# Reshaping a minibinder for a NifU-family protein

The target is a NifU-family protein of the SUF iron–sulfur cluster assembly system in Lactobacillus, possibly a single domain of it. Its binding site is a mostly helical surface bordered by a strand and loops.

Target sequence: MGIERLNQLYREVILDYGQHPRNKREIELPTLTTDVYNPNCGDKLKLFVCLENDKIIDASFTGEGCTLSQASADMMTKVIKGKSVEQAISLSKTISAIALGKKQSESQMEALGDAKVLESVMQFPARIKCVTIAWWGLDRILLGLRKEA

Starting binder, 69 residues: NEEQWERDIQGWLRLWDEMQARQRRYERRVENDDSLSDEEKRRKVREFAEFLADTLVNFILEVRRKDAQ

In silico complex, binder last:
């Protein structure tokens, strides 16, 4: 696949998630919830997580924001479903590491699922805040559940 | 190295913590200012968010600069 067609595909994936989010909804009785302030436009996102036996069984978000922040939040909610708390923390750390320009292994990138397309946007520092806000919120909502090795 | 990798990520996360706290306090102050129209309130909150977001960009550029050396 040529680089131009790959970049077009990434754009289409981001637009689809931003325009047609699957997990933009409230959860009535979440295990964990948090508000995060979107630094781009002053809007707020709200994250919801349901846990069962240290496993994320549901995740969602609400709130307003740019297309990129909406897409990133929805990609996040999709990829963390079915993961353990530690796996979700690891995914959030991978996004943060990409934002800071750190190299990732092939397995780390594959674990991101569709969210791996966010790497292409994060090469532009001005876009990084929109991409990372939901993932920062995820790290913080799970902070008290972290298991140290 | 692995320890610097972790320190950079933790620094990034703490910077986000600080920015969220500052933005929430500023938003609250602006919302309680009855001399401002709704449009003026939204504008002030947006401008402050943009100012704080520059700090995030500067942090990213500094980490990337250090790693290139």
């Amino acid at each position: 696949m040529g680089i131009e067609r790959l970049n077009q595909l990434y754009r289409e994936v981001i637009l689809d998630y931003g325009q047609h989010p699957r997990n933009k909804r409230e959860i009535e009785l979440p295990t964990l919830t948090t508000d995060v302030y979107n630094p781009n436009c002053g809007d707020k996102l709200k994250l919801f997580v349901c846990l069962e036996n240290d496993k994320i069984i549901d995740a969602s978000f609400t709130g307003e924001g740019c297309t990129l922040s909406q897409a990133s939040a929805d990609m996040m909610t999709k990829v963390i479903k079915g993961k353990s708390v530690e796996q979700a923390i690891s995914l959030s750390k991978t996004i943060s590491a990409i934002a800071l320009g750190k190299k990732q292994s092939e397995s780390q990138m594959e674990a991101l699922g569709d969210a791996k397309v966010l790497e292409s946007v994060m090469q532009f520092p001005a876009r990084i805040k929109c991409v990372t806000i939901a993932w920062w919120g995820l790290d913080r909502i799970l902070l008290g559940l972290r298991k140290e090795a | 190295n692995e320890e610097q990798w972790e320190r950079d990520i933790q620094g990034w996360l703490r910077l986000w913590d600080e920015m969220q706290a500052r933005q929430r306090r500023y938003e609250r102050r602006v919302e309680n200012d009855d001399s401002l129209s709704d449009e003026e309130k939204r504008r002030k909150v947006r401008e402050f968010a943009e100012f704080l977001a520059d700090t995030l960009v500067n942090f990213i550029l500094e980490v990337r600069r250090k790693d290139a050396q």

All structures and binding effects here are computed, not measured. Every replacement is in the binder, and each variant is compared with the parent sequence, the best design so far. Replacements come in pairs, so their individual effects remain uncertain.

## Gln20→Leu and Gln23→Tyr

Hypothetically, would Gln20→Leu with Gln23→Tyr make binding worse or better? Far worse, by prediction. In the parent, both first-helix glutamines rest against target Tyr37, and Gln20 hydrogen-bonds to its backbone. Leucine cannot make that bond, a possible cause, though the variant has no reliable modelled placement.

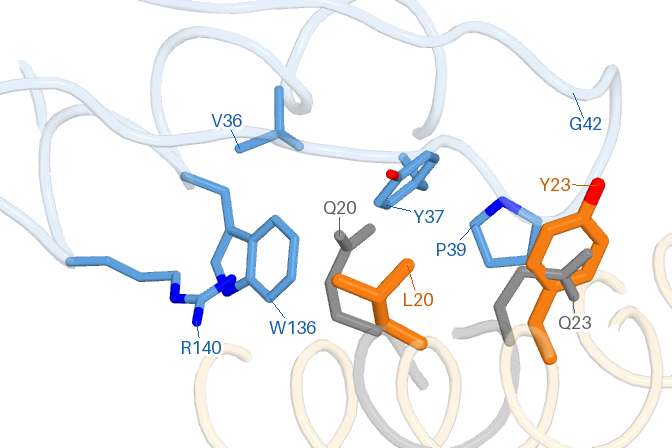
Gln20→Leu and Gln23→Tyr near target Tyr37 and Trp136, with old side chains gray, new ones orange and target residues blue. Dashes in these pictures mark polar contacts in a single prediction; only those that persist from model to model count as bonds in the text.

## Trp12→Phe and Gln20→Phe

Could you say whether Trp12→Phe with Gln20→Phe binds more tightly or more loosely? Neither; it is predicted to bind about as well. In the first helix, Phe12 keeps target Leu100 and trades Ile128 for Ser96. Phe20 gives up the hydrogen bond but adds target Arg140, so gains may offset losses.

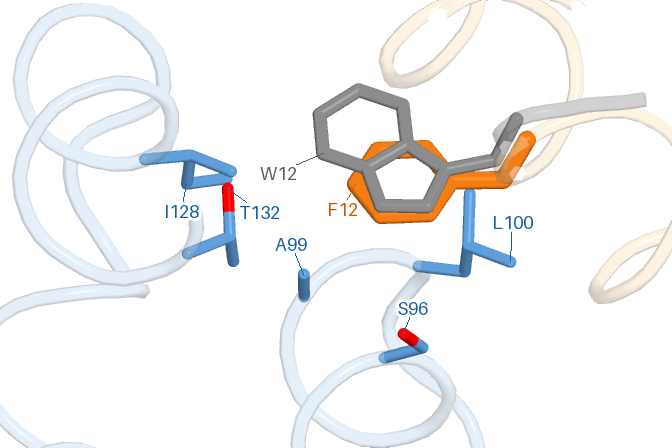
Trp12→Phe beside target Ser96, Leu100 and Ile128.

## Gln23→Ile and Arg64→Phe

Does the variant with Gln23→Ile and Arg64→Phe hold on more tightly? Seemingly not; its predicted grip loosens greatly. The parent's Gln23 touches target Tyr37, while its second-helix Arg64 hydrogen-bonds to the backbone of target Ala99 and Met122. Phenylalanine cannot do that, which may matter, but no dependable complex emerges.

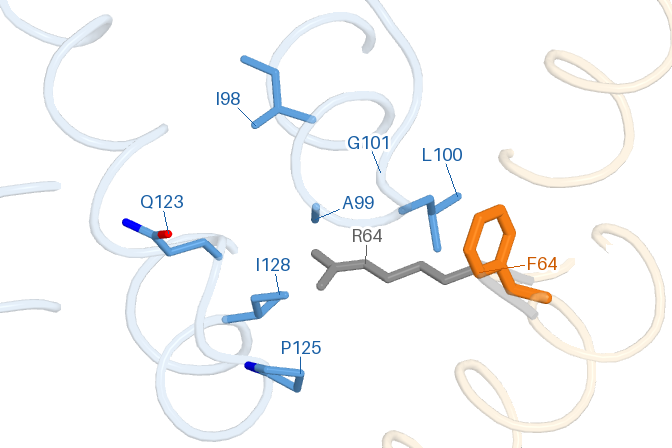
Arg64→Phe, overlaid on the parent's pose, near target Ala99 and Leu100.

## Arg24→Met and Ala53→Val

If you tried Arg24→Met with Ala53→Val, what would you anticipate? A large decline in predicted binding. First-helix position 24 exchanges a hydrogen bond to the backbone of target Asp35 for contact with Tyr37. Second-helix position 53 still meets target Lys129. The lost bond, or valine's poorer fit in helices, could be responsible.

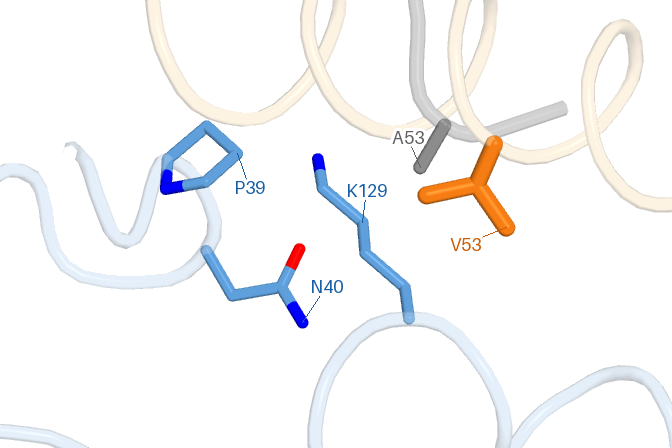
Ala53→Val near target Pro39, Asn40 and Lys129.

## Glu27→Gln and Val57→Met

Would Glu27→Gln with Val57→Met make binding worse or better? Much worse, as computed. Neutral glutamine cannot keep first-helix Glu27's salt bridge to target Lys44, and methionine might crowd target Pro125, where second-helix Val57 sits. The new contacts are too uncertain to check either idea.

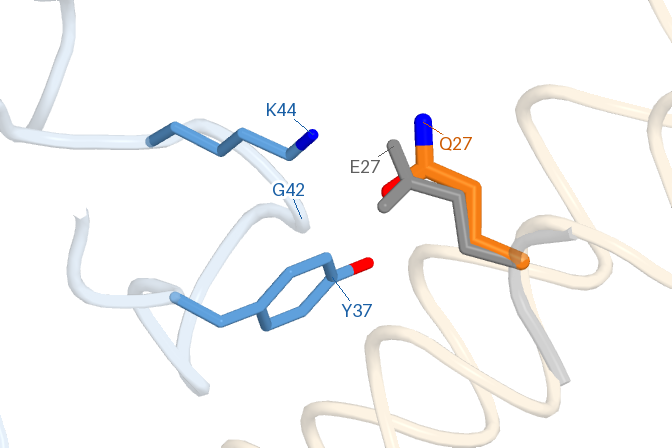
Glu27→Gln, overlaid on the parent's pose, near target Tyr37 and Lys44.

## Trp16→Leu and Arg24→Tyr

Would you say Trp16→Leu with Arg24→Tyr binds more tightly or more loosely? More loosely, the prediction says. First-helix Trp16 spans target Pro39, Lys129, Thr132, Ile133 and Trp136, whereas the smaller leucine reaches only Trp136. Tyr24 loses the bond to target Asp35 and finds no lasting partner, so the losses appear uncompensated.

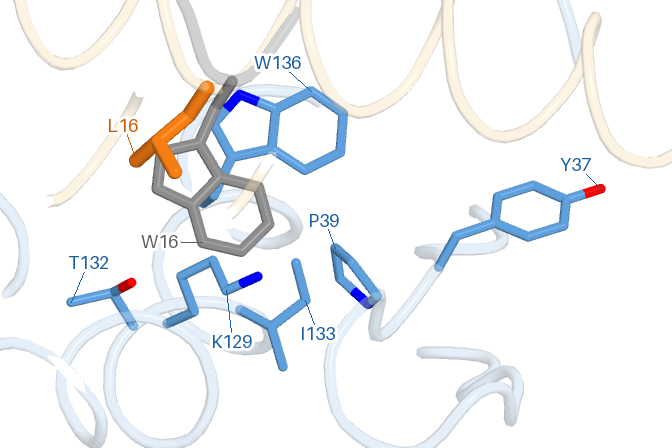
Trp16→Leu among target Pro39, Lys129, Ile133 and Trp136.

## Trp16→Arg and Glu27→Phe

Does Trp16→Arg with Glu27→Phe tighten the hold? Seemingly not; the modelled grip loosens sharply. The binder shifts, and Arg16 trades tryptophan's broad packing for a salt bridge to target Asp139. Phe27 touches target Tyr37 and Arg140, but bridges to target Lys44 and Lys93 disappear, perhaps outweighing the gain.

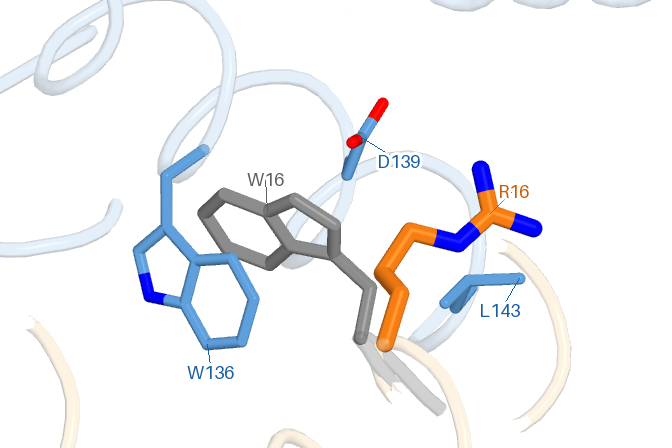
Trp16→Arg near target Trp136 and Asp139, with the old binder overlaid on the new pose.

## Trp16→Arg and Gln20→Phe

What would you expect from Trp16→Arg with Gln20→Phe? An improvement in predicted binding, making this the parent sequence. The binder again shifts, pairing Arg16 with target Asp139. Position 20 leaves target Tyr37 and lays its new ring against Asp139, Arg140 and Leu143. Both replacements have appeared in other pairs without a gain, suggesting that charge pairing and neighboring packing work together.

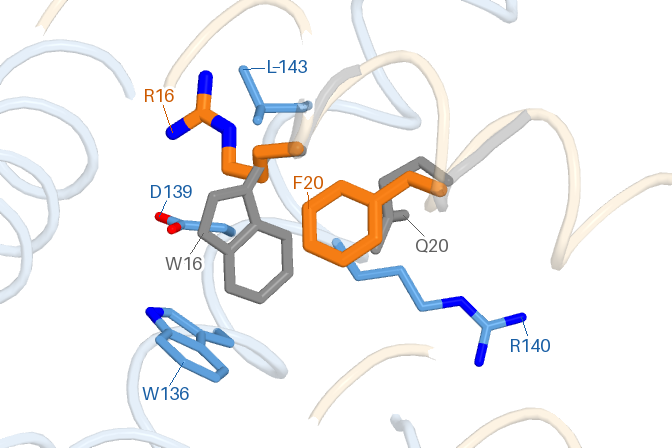
Trp16→Arg and Gln20→Phe near target Asp139, Arg140 and Leu143, with the old binder overlaid on the new pose.

## Phe20→Leu and Leu61→Lys

Hypothetically, would Phe20→Leu with Leu61→Lys bind worse or better? Worse, by prediction. Of the ring's three target partners, Leu20 retains only Arg140. In the second helix, Lys61 merely grazes target Pro125, which leucine covers in the parent. Reduced nonpolar packing is a plausible cause.

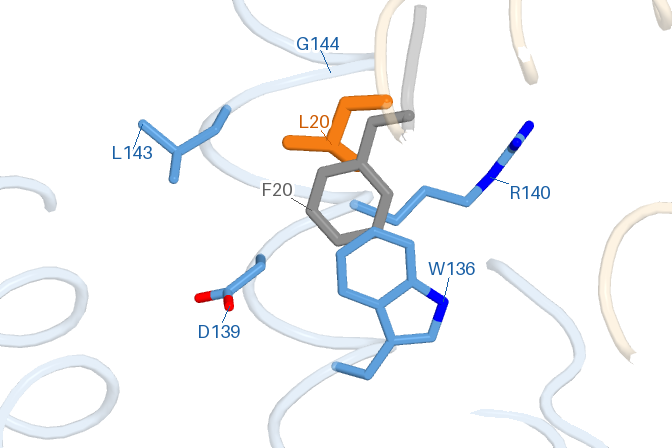
Phe20→Leu beside target Asp139, Arg140 and Leu143.

## Ala53→Leu and Ile60→Trp

Can you tell whether Ala53→Leu with Ile60→Trp binds more tightly or more loosely? Far more loosely, as modelled. Leu53 adds target Asn38, while second-helix Trp60 exchanges target Trp136 for Thr132. Binder Trp12 and Val57 also lose Trp136. Despite gains elsewhere, the extra bulk may spoil the fit around that ring.

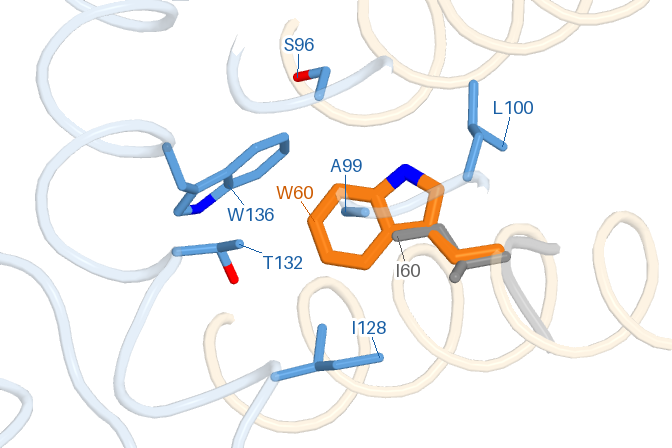
Ile60→Trp among target Leu100, Ile128, Thr132 and Trp136.

## Gln23→Asn and Glu27→Leu

Does the variant with Gln23→Asn and Glu27→Leu hold on more tightly? Seemingly not; its computed grip is much looser. Both parent residues now engage target Arg140, Gln23 through packing and Glu27 through a salt bridge. Shorter asparagine scarcely reaches it and uncharged leucine lets go, which probably explains the decline.

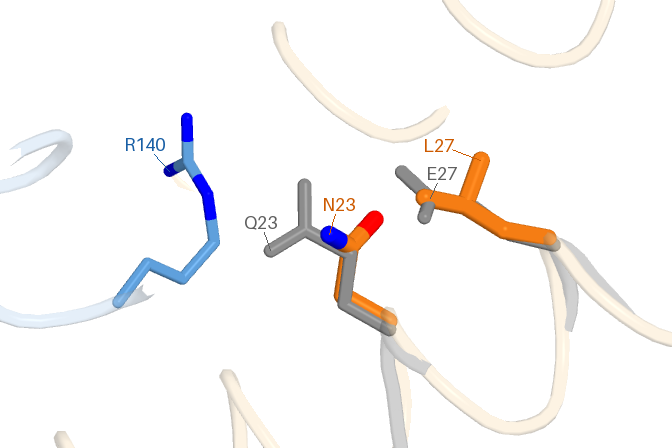
Gln23→Asn and Glu27→Leu beside target Arg140.

## Leu56→Val and Arg64→His

If you tried Leu56→Val with Arg64→His, what would follow? A steep predicted decline in binding. The parent's second-helix Leu56 leans on target Trp136, and its Arg64 bonds to the backbone of target Ala99, Met122 and Gln123. Shorter side chains may fall out of reach, though the variant cannot be placed reliably.

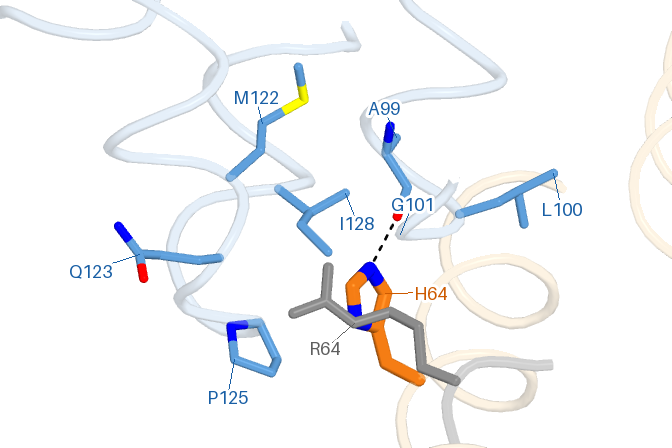
Arg64→His near target Ala99, Met122 and Gln123.

## Trp5→Asp and Trp12→Phe

Would Trp5→Asp with Trp12→Phe make binding worse or better? Better, by prediction, and both join the parent sequence. Early in the first helix, Asp5 adds a salt bridge to target Lys102, which tryptophan only touches. Phe12 retains target Ser96, Leu100 and Trp136. The added charge pair is an appealing explanation, although no variant isolates it.

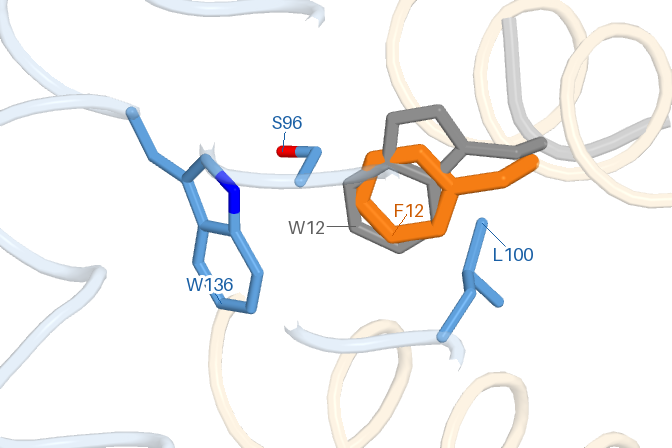
Trp12→Phe against target Ser96, Leu100 and Trp136.

## Glu27→Gln and Arg64→His

Could you say whether Glu27→Gln with Arg64→His binds more tightly or more loosely? Neither; predicted binding stays similar, and the parent is kept. Gln27 loses the bridge to target Arg140, and His64 keeps only the backbone bond to target Ala99 and contact with Leu100. The contacts do not explain why these losses are tolerated.

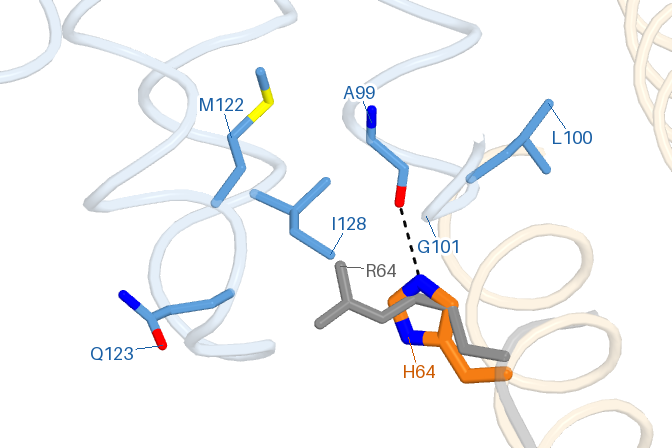
Arg64→His near target Ala99, Leu100 and Gln123.

## Glu6→Arg and Arg16→Val

Does Glu6→Arg with Arg16→Val strengthen the hold? Seemingly not; the predicted grip loosens. First-helix Glu6 only brushes target Lys93, and arginine there has no stable partner. Valine cannot keep Arg16's salt bridge to target Asp139, probably the larger cost.

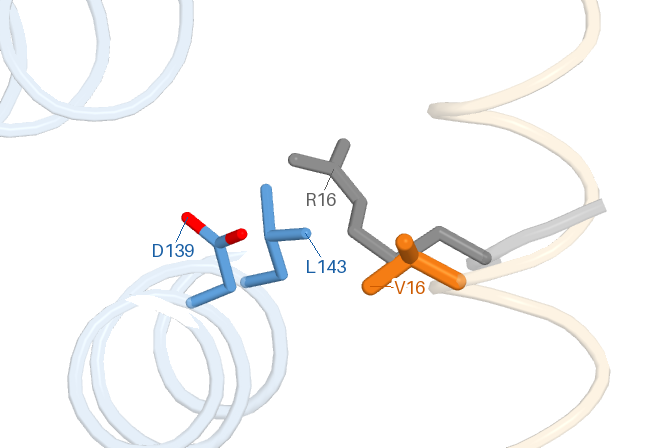
Arg16→Val beside target Asp139 and Leu143.

## Ile60→Phe and Arg64→Val

What would you anticipate from Ile60→Phe with Arg64→Val? A large decline in computed binding. Phe60 loses target Trp136, and Val64 touches target Leu100 without any of arginine's hydrogen bonds. The binder shifts and its Asp67 parts from target Lys102, suggesting that this end of the second helix is poorly seated.

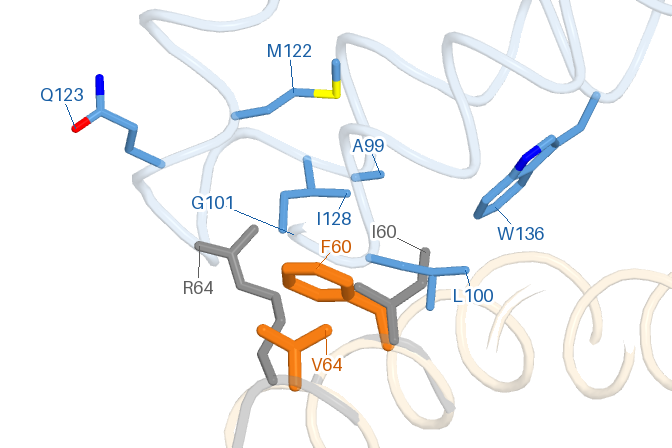
Ile60→Phe and Arg64→Val near target Ala99, Leu100, Ile128 and Trp136.

## What the target favors

The best design carries Trp5→Asp, Trp12→Phe, Trp16→Arg and Gln20→Phe. It is predicted to bind far better than the start, with a confidently modelled interface.

Final sequence: NEEQDERDIQGFLRLRDEMFARQRRYERRVENDDSLSDEEKRRKVREFAEFLADTLVNFILEVRRKDAQ

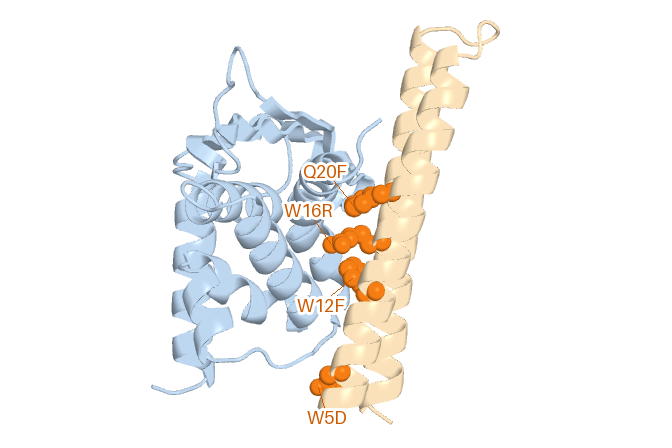
The final complex, with the target pale blue, the binder pale orange and side chains that differ from the start as orange spheres.

Along the binder's first helix, the predictions favor complementary charges beside aromatic packing. Aspartates at 5 and 8 pair with target Lys102, and arginine at 16 pairs with target Asp139. An aromatic ring at 12 covers target Leu100 and Trp136, while phenylalanine at 20 lies against target Asp139 and Arg140. Binder Gln23 and Glu27 also engage Arg140.

Along the second helix, they favor medium-sized aliphatic side chains: Leu56, Val57 and Ile60 around target Trp136, and Leu61 on target Pro125. Position 64 appears to suit a hydrogen-bond donor that reaches the target backbone, with arginine retained and histidine tolerated in one of two pairings.

The predictions argue against aromatic bulk at 60, nonpolar residues at 27 or 64, and smaller aliphatic residues at 16 or 20. Each of these preferences comes from paired replacements and may change when the binder shifts on the target.